A binder for this site on the antitoxin Xre/MbcA/ParS-like toxin-binding domain-containing protein from Vibrionaceae faced a mixed surface. Aromatic and aliphatic side chains lay among glutamates and exposed backbone, spread over helices and loops, and covering the nonpolar groups meant also accommodating their polar neighbours. A series of variants of a 125-residue nanobody (VHH) was ranked against this surface. All structures and binding outcomes described here were predicted by computation, and none was measured in an experiment.

The target sequence was: MNEQLDAEIKSRLMAIFNDEALCDEWLSNSKKPLGGVSPLEALKRADGKAKVLEMIARIETGDFS

The starting nanobody was: EVQLVESGGGLVQPGGSLRLSCAASGFTFSNPLMSWVRQAPGKGLEWIGRIGMLGVTTYNPSLKSLVTISRDNSKNTLYLQMNSLRAEDTATYYCAREDLELDSQGDIKASMTYWGQGTTVTVSS

Folding the sequences together gives this model.
Amino acid sequence: MNEQLDAEIKSRLMAIFNDEALCDEWLSNSKKPLGGVSPLEALKRADGKAKVLEMIARIETGDFS
Amino acid sequence: EVQLVESGGGLVQPGGSLRLSCAASGFTFSNPLMSWVRQAPGKGLEWIGRIGMLGVTTYNPSLKSLVTISRDNSKNTLYLQMNSLRAEDTATYYCAREDLELDSQGDIKASMTYWGQGTTVTVSS
């Protein structure tokens, strides 16, 4: 995973996937809830962290829509 | 070795209540998603619900009013509370661990890779 990535996002994704390659793949793929950009691209925007954390929270509760 | 062992099944009268337990070992219990699934005699599998890492539950809408899933991480135990039981709730009840993967489009896919042996509930007068 990218060392510049927020530590909370790194930690929570590793708890979800337990696999760095899966975390990197998820972070790199475009997401409809993000308007078709990847989580990594979204994180460059002012409101992107909040949106990515919301997606992570949904995964943690079992909501994959 | 991952193990899931259900218990608490048995004979119960219509309108009764029953709590099933699922004892887990061989993994960090608090991390994976956990589900209850049932299979009535001669029928397919029916998903009951899931509990996530933060304790948030999601239920099959048709069963939502009858069941409550909970988890006690200090005891590595998953619970299914069932109320107002009917004859149609007669089934073998399984707990399962869900592992998350990505499909070919990069979307999350859950797989139920570890299952318990099941515990049988019979609802009969």

Residues were numbered sequentially along each chain, without an antibody numbering scheme. In the starting model, Leu100, Leu102 and Ile108 of the binder's CDR3 gathered around target Phe17, while binder Gly106 formed a backbone hydrogen bond with target Lys31. From CDR2, Arg50, Met53 and Val56 met the target stretch from Glu60 to Gly62, and Leu33 of CDR1 lay against target Gly62 and Phe64. Each variant was made from, and compared with, the best design so far, termed the reference.

The first variant carried leucine in place of Thr58 and valine in place of Ile108, and it ranked higher than the start. In CDR2, position 58 merely exchanged a marginal contact with target Thr61 for one with Gly62. In CDR3, the shorter valine retained target Phe17, Ile59 and Phe64 but gave up Trp26. It may have fitted this hydrophobic patch more comfortably, although this comparison could not separate the mutations. Both were carried forward.

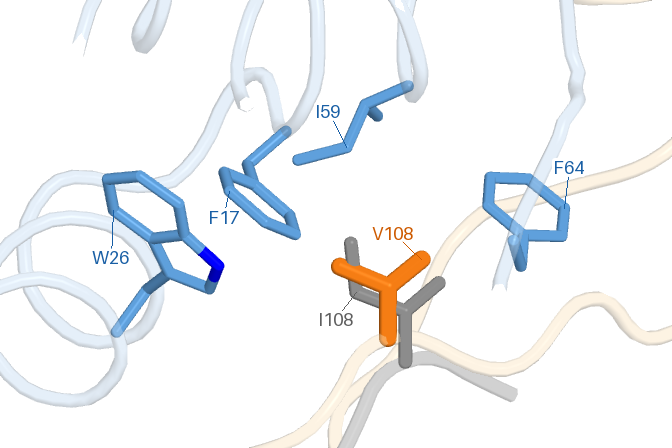
Valine in place of Ile108 is shown with target Phe17, Trp26, Ile59 and Phe64, with the old side chain gray, the new one orange and target residues blue. The close-ups each come from a single predicted structure, whose polar contacts are dashed; the description keeps to bonds found in a majority of the models.

Isoleucine in place of Gly106 made the modelled interaction much weaker. The glycine backbone in CDR3 had hydrogen-bonded to target Lys31, whereas the variant could not be placed reliably on the target. Glycine adopts backbone conformations that are unfavorable for a β-branched residue, so the loop may have lost its shape. The reference was unchanged.

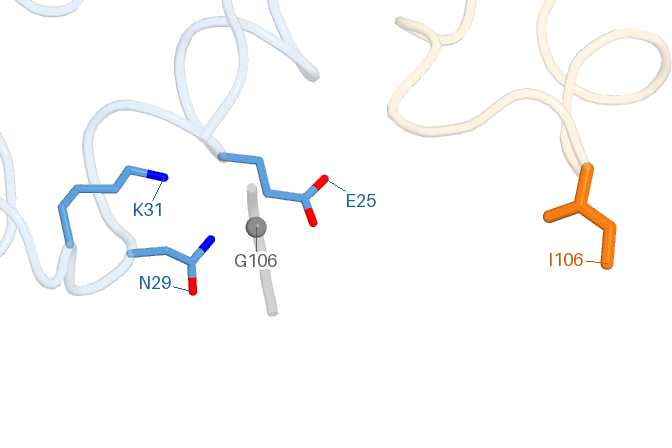
Isoleucine in place of Gly106 is superimposed on the reference pose near target Glu25, Asn29 and Lys31.

With tyrosine in place of Gly106, the design ranked lower and was set aside. Again, no dependable binding geometry emerged to show what became of the bond to target Lys31. Since the larger tyrosine cost less than isoleucine, bulk alone seemed an insufficient explanation.

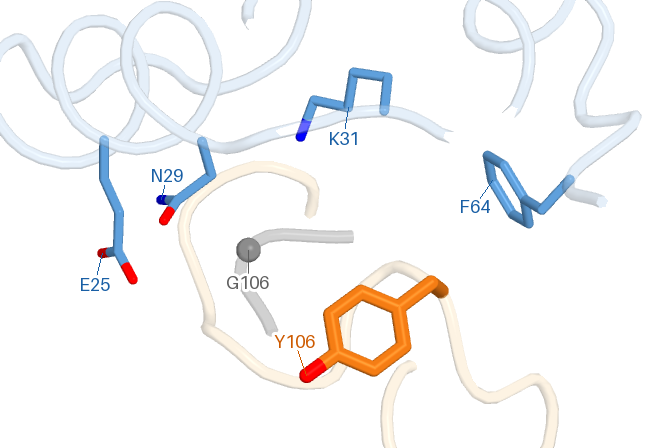
Tyrosine in place of Gly106 is superimposed on the reference pose near target Glu25, Asn29, Lys31 and Phe64.

Serine in place of Gly52 outperformed the reference in silico. This CDR2 glycine had only grazed target Glu60 and Thr61, while serine hydrogen-bonded to the backbone of the former and rested against the latter. A small polar residue apparently suited this exposed backbone well enough to offset the loss of packing by binder Leu33 and Arg50 against target Gly62. Ser52 was retained.

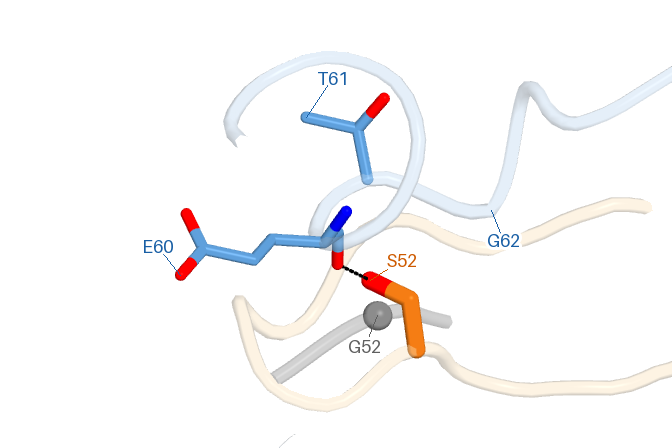
Serine in place of Gly52 is shown with target Glu60, Thr61 and Gly62.

Tyrosine in place of Pro32, in CDR1, strengthened the modelled interaction and entered the reference. Proline had made no consistent contact, tyrosine only brushed target Asn18, and binder Met53 lost its packing against target Ala15. These contacts did not explain the gain, though removing proline's backbone constraint might have let the loop settle differently.

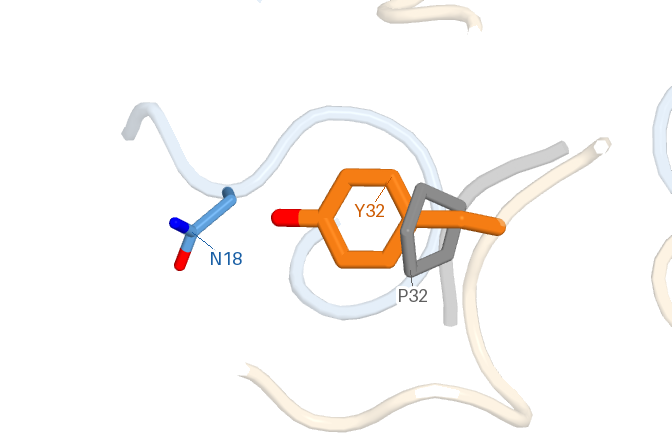
Tyrosine in place of Pro32 is shown beside target Asn18.

A variant combining leucine in place of Asn31 with tyrosine in place of Ser52 ranked far lower and was discarded. In the reference, binder Asn31 had lain against target Ala15, and Ser52 had bonded to the backbone of target Glu60. The variant yielded no trustworthy pose. An aromatic ring could have crowded the space that serine occupied, but the effect of either mutation alone remained unknown.

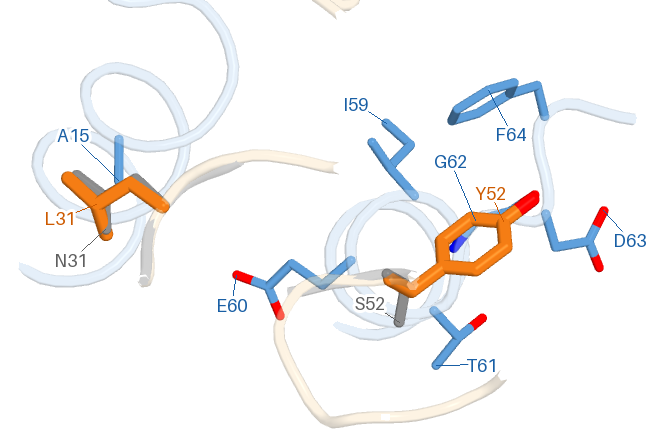
Tyrosine in place of Ser52 and leucine in place of Asn31 are overlaid on the reference pose, with target Ala15 and Ile59 through Phe64.

Threonine in place of Glu101 ranked higher and became part of the reference. The CDR3 glutamate had made only glancing contact with target Phe17 and Leu22, whereas threonine packed against that leucine. A compact, uncharged side chain bearing a methyl group plausibly suited this nonpolar surface better than a carboxylate, which is costly to remove from water.

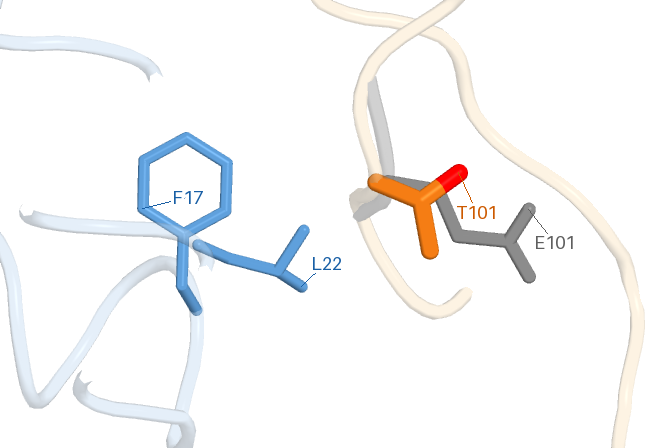
Threonine in place of Glu101 is shown with target Phe17 and Leu22.

Tyrosine in place of Lys109 left the ranking essentially unchanged. Neither side chain engaged the target consistently, which suggested that this CDR3 position contributed little despite adjoining binder Val108. Lysine was kept.

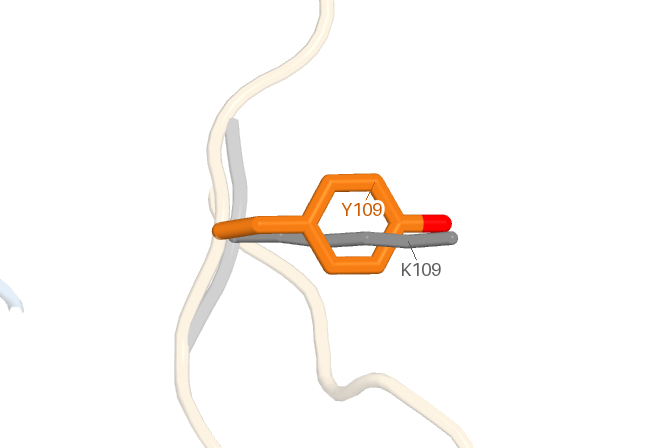
Tyrosine in place of Lys109 is shown, with no target residue near enough to draw.

Asparagine in place of Met53, together with aspartate in place of Leu100, underperformed severely in silico. Binder Met53 had rested on target Glu60, and binder Leu100 on target Phe17 and Phe64, but the variant's position on the target was uncertain. Bringing a charge against aromatic rings was a likely penalty, although the change at position 53 could also have contributed. Neither mutation was kept.

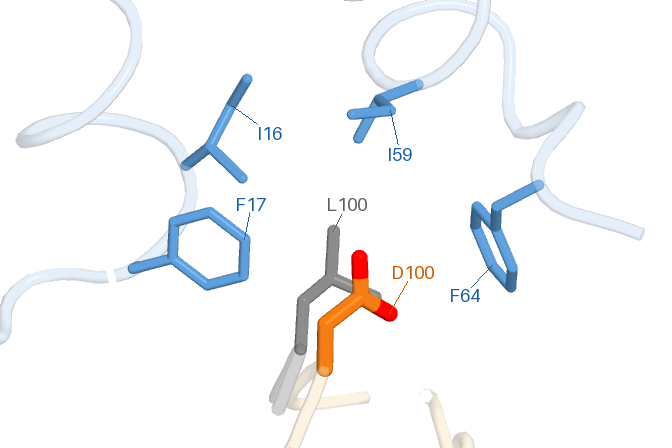
Aspartate in place of Leu100 is overlaid on the reference pose among target Ile16, Phe17, Ile59 and Phe64.

Threonine in place of Leu58, a return to the starting residue, ranked about level with the reference. Neither residue held a steady target contact, and the hydrogen bond from binder Arg50 to target Gly62 disappeared without evident cost. The indifference of position 58 pointed to Val108 as the likelier source of the first variant's gain, though the background had since changed. Leu58 remained.

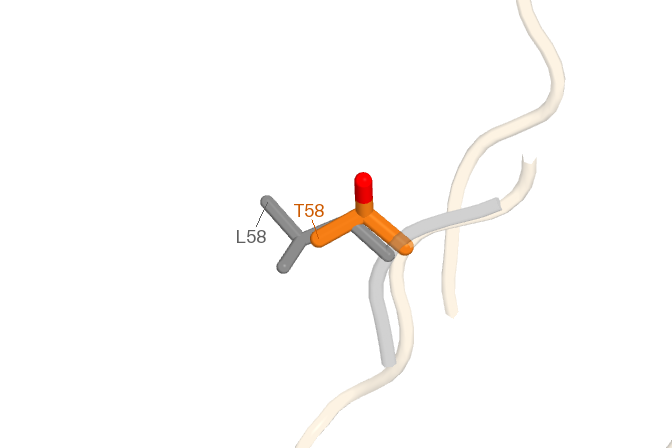
Threonine in place of Leu58 is shown, with no target residue within drawing range.

With isoleucine in place of Leu100 and tyrosine in place of Ala110, the modelled interaction became far weaker. Isoleucine kept target Phe17 but exchanged Phe64 for Ile16 and Ile59. Tyrosine preserved alanine's contact with target Phe64, adding packing on Gly62 and a hydrogen bond to the Ile59 backbone. Elsewhere, binder Asn31 and Leu33 lost target Ala15 and Phe64, respectively, and binder Ser52 lost its hydrogen bond. The new CDR3 contacts thus seemed to come at the expense of the other loops, and the pair was dropped.

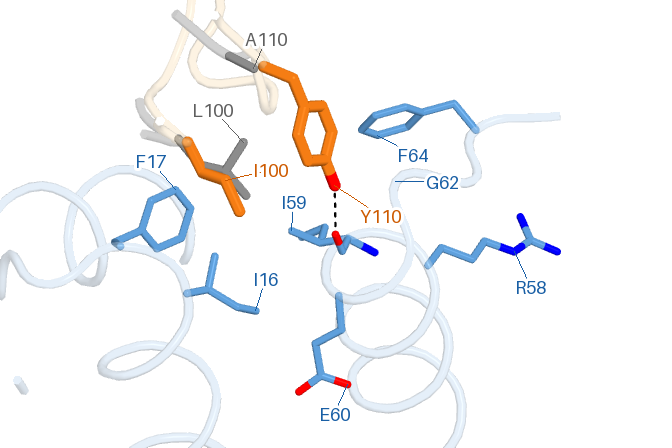
Isoleucine in place of Leu100 and tyrosine in place of Ala110 are shown with target residues including Ile16, Phe17, Ile59, Gly62 and Phe64.

Leucine in place of Ser52 ranked far below the reference. It lay against target Thr61 and Gly62 but lacked serine's hydrogen bond to the backbone of target Glu60. Binder Asn31, Arg50 and Leu54 also lost interactions with target Ala15, Gly62 and Glu60, respectively, as though the larger side chain had displaced the surrounding interface. Serine stayed.

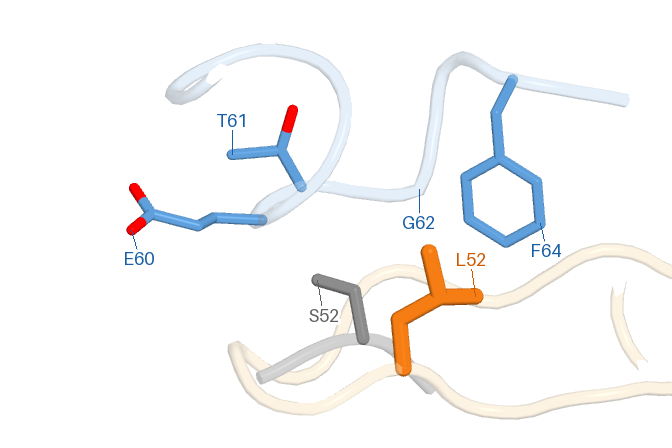
Leucine in place of Ser52 is shown with target Glu60, Thr61, Gly62 and Phe64.

Valine in place of Lys109 made no appreciable difference in silico and was not adopted. Like lysine and tyrosine, it found no lasting partner on the target, consistent with a position tolerant of quite different side chains.

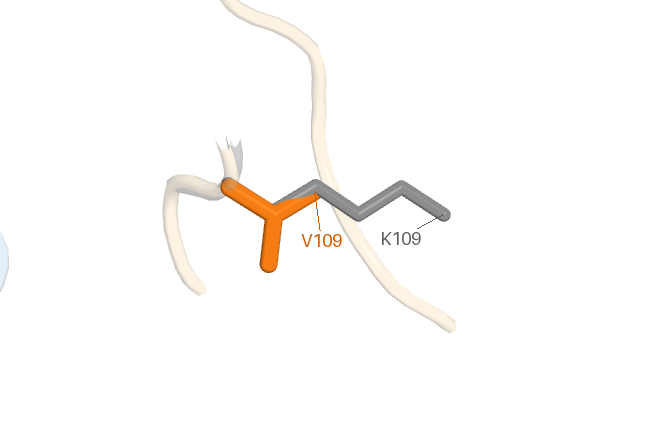
Valine in place of Lys109 is shown, with no target residue close enough to appear.

Alanine in place of Asp103, paired with leucine in place of Gly106, greatly weakened the modelled interaction. The aspartate had only skimmed target Glu25, while the glycine had bonded to target Lys31, and no reliable complex was obtained without them. The earlier mutations of Gly106 made its loss the more probable cause, without excluding a role for position 103. The reference stood.

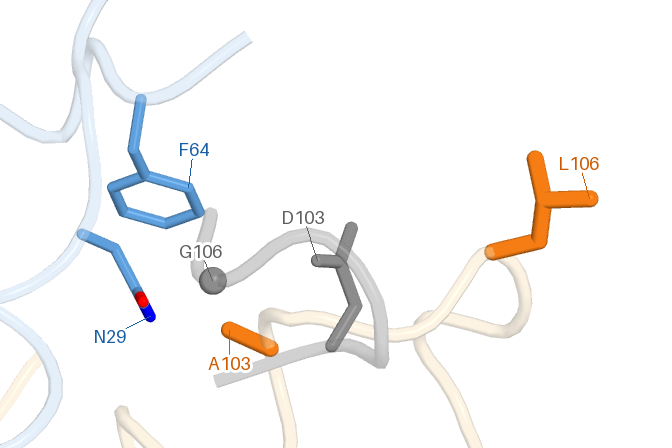
Leucine in place of Gly106 and alanine in place of Asp103 are superimposed on the reference pose near target Asn29 and Phe64.

Phenylalanine in place of Tyr32 ranked on a par with the reference. Removing the hydroxyl ended the faint contact with target Asn18, so that contact was unlikely to explain the earlier advantage over proline. Tyrosine was retained.

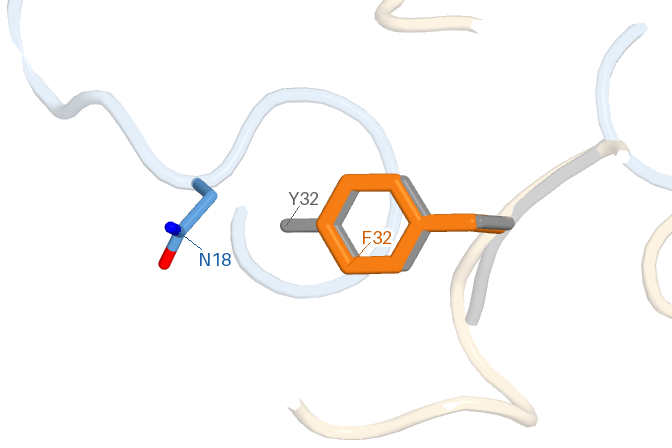
Phenylalanine in place of Tyr32 is shown beside target Asn18.

Valine in place of Arg50 underperformed in silico and was not carried forward. Arginine had hydrogen-bonded to the backbone of target Gly62, whereas valine made no persistent contact, although binder Met53 gained one with target Ile16. Because the same bond had vanished harmlessly in the Thr58 variant, arginine's length or charge may have mattered as well.

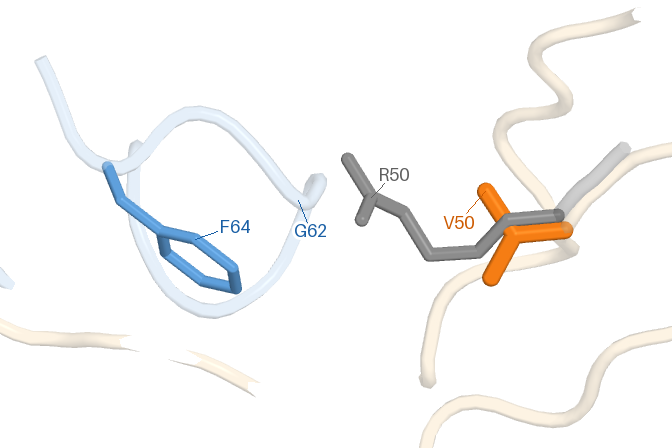
Valine in place of Arg50 is shown with target Gly62 and Phe64.

Methionine in place of Ser52 gave a much weaker modelled interaction. It spread over target Glu60, Gly62 and Phe64 without replacing serine's hydrogen bond. Binder Arg50 gained packing on target Phe64, but binder Asn31 parted from target Ala15, and binder Met53 and Leu54 no longer packed against target Glu60. As with leucine, added bulk appeared to disturb the neighbouring contacts, and the reference was kept.

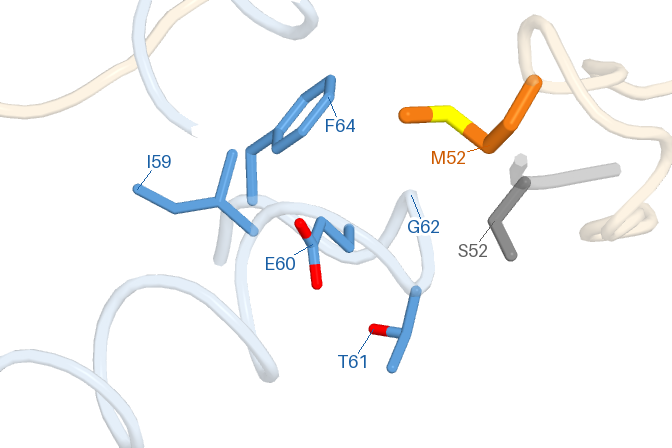
Methionine in place of Ser52 is shown with target Ile59, Glu60, Thr61, Gly62 and Phe64.

The variant with glutamine in place of Leu100 ranked far lower and was rejected. Glutamine still met target Phe17 and Phe64, and both it and binder Met53 gained contact with target Ile16, while binder Leu33 lost target Phe64. Occupying this space was evidently insufficient, probably because the amide gave up water for largely nonpolar surroundings.

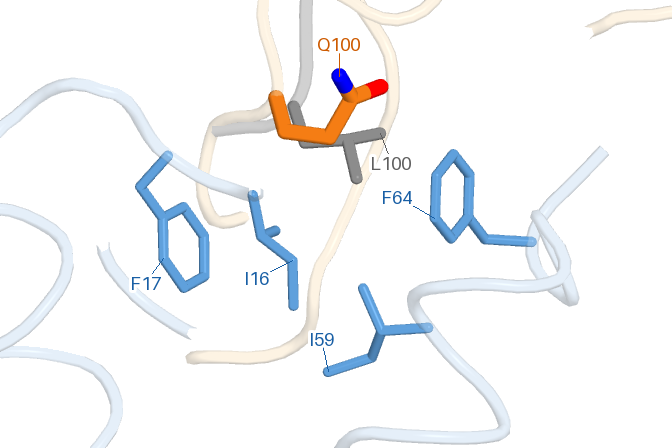
Glutamine in place of Leu100 is shown among target Ile16, Phe17, Ile59 and Phe64.

The best design overall combined tyrosine in place of Pro32, serine in place of Gly52, leucine in place of Thr58, threonine in place of Glu101 and valine in place of Ile108. It ranked far higher than the start, and its interface was predicted with confidence.

Its sequence was: EVQLVESGGGLVQPGGSLRLSCAASGFTFSNYLMSWVRQAPGKGLEWIGRISMLGVTLYNPSLKSLVTISRDNSKNTLYLQMNSLRAEDTATYYCAREDLTLDSQGDVKASMTYWGQGTTVTVSS

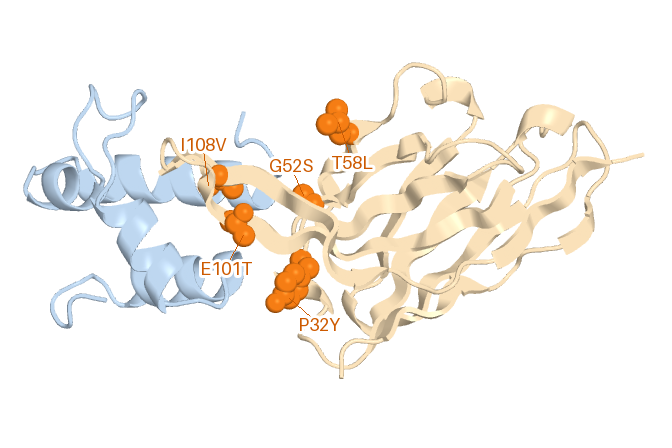
The whole final complex is shown with the target pale blue, the binder pale orange and the side chains that differ from the start as orange spheres.

Taken together, the predictions favored a binder that covered the target's nonpolar surface around Phe17 and Phe64 with aliphatic side chains. Binder Leu100 and Val108 filled this role, with the uncharged Thr101 against target Leu22. Binder Leu33, Leu102 and Ala110 also lay on this surface, though none was varied alone. Along the target backbone from Glu60 to Gly62, the models preferred a small hydrogen-bonding serine at binder position 52 and a long, polar arginine at 50, accompanied by packing from Met53, Leu54 and Val56. Glycine was preferred at binder position 106, and either aromatic residue tried at 32 served, while positions 58 and 109 tolerated the alternatives examined.

The predictions argued against bulky side chains at binder position 52, polar or charged ones at 100, and replacement of Gly106. They also disfavored variants that added local contacts while loosening the modelled hold of both CDR1 and CDR2 on the target.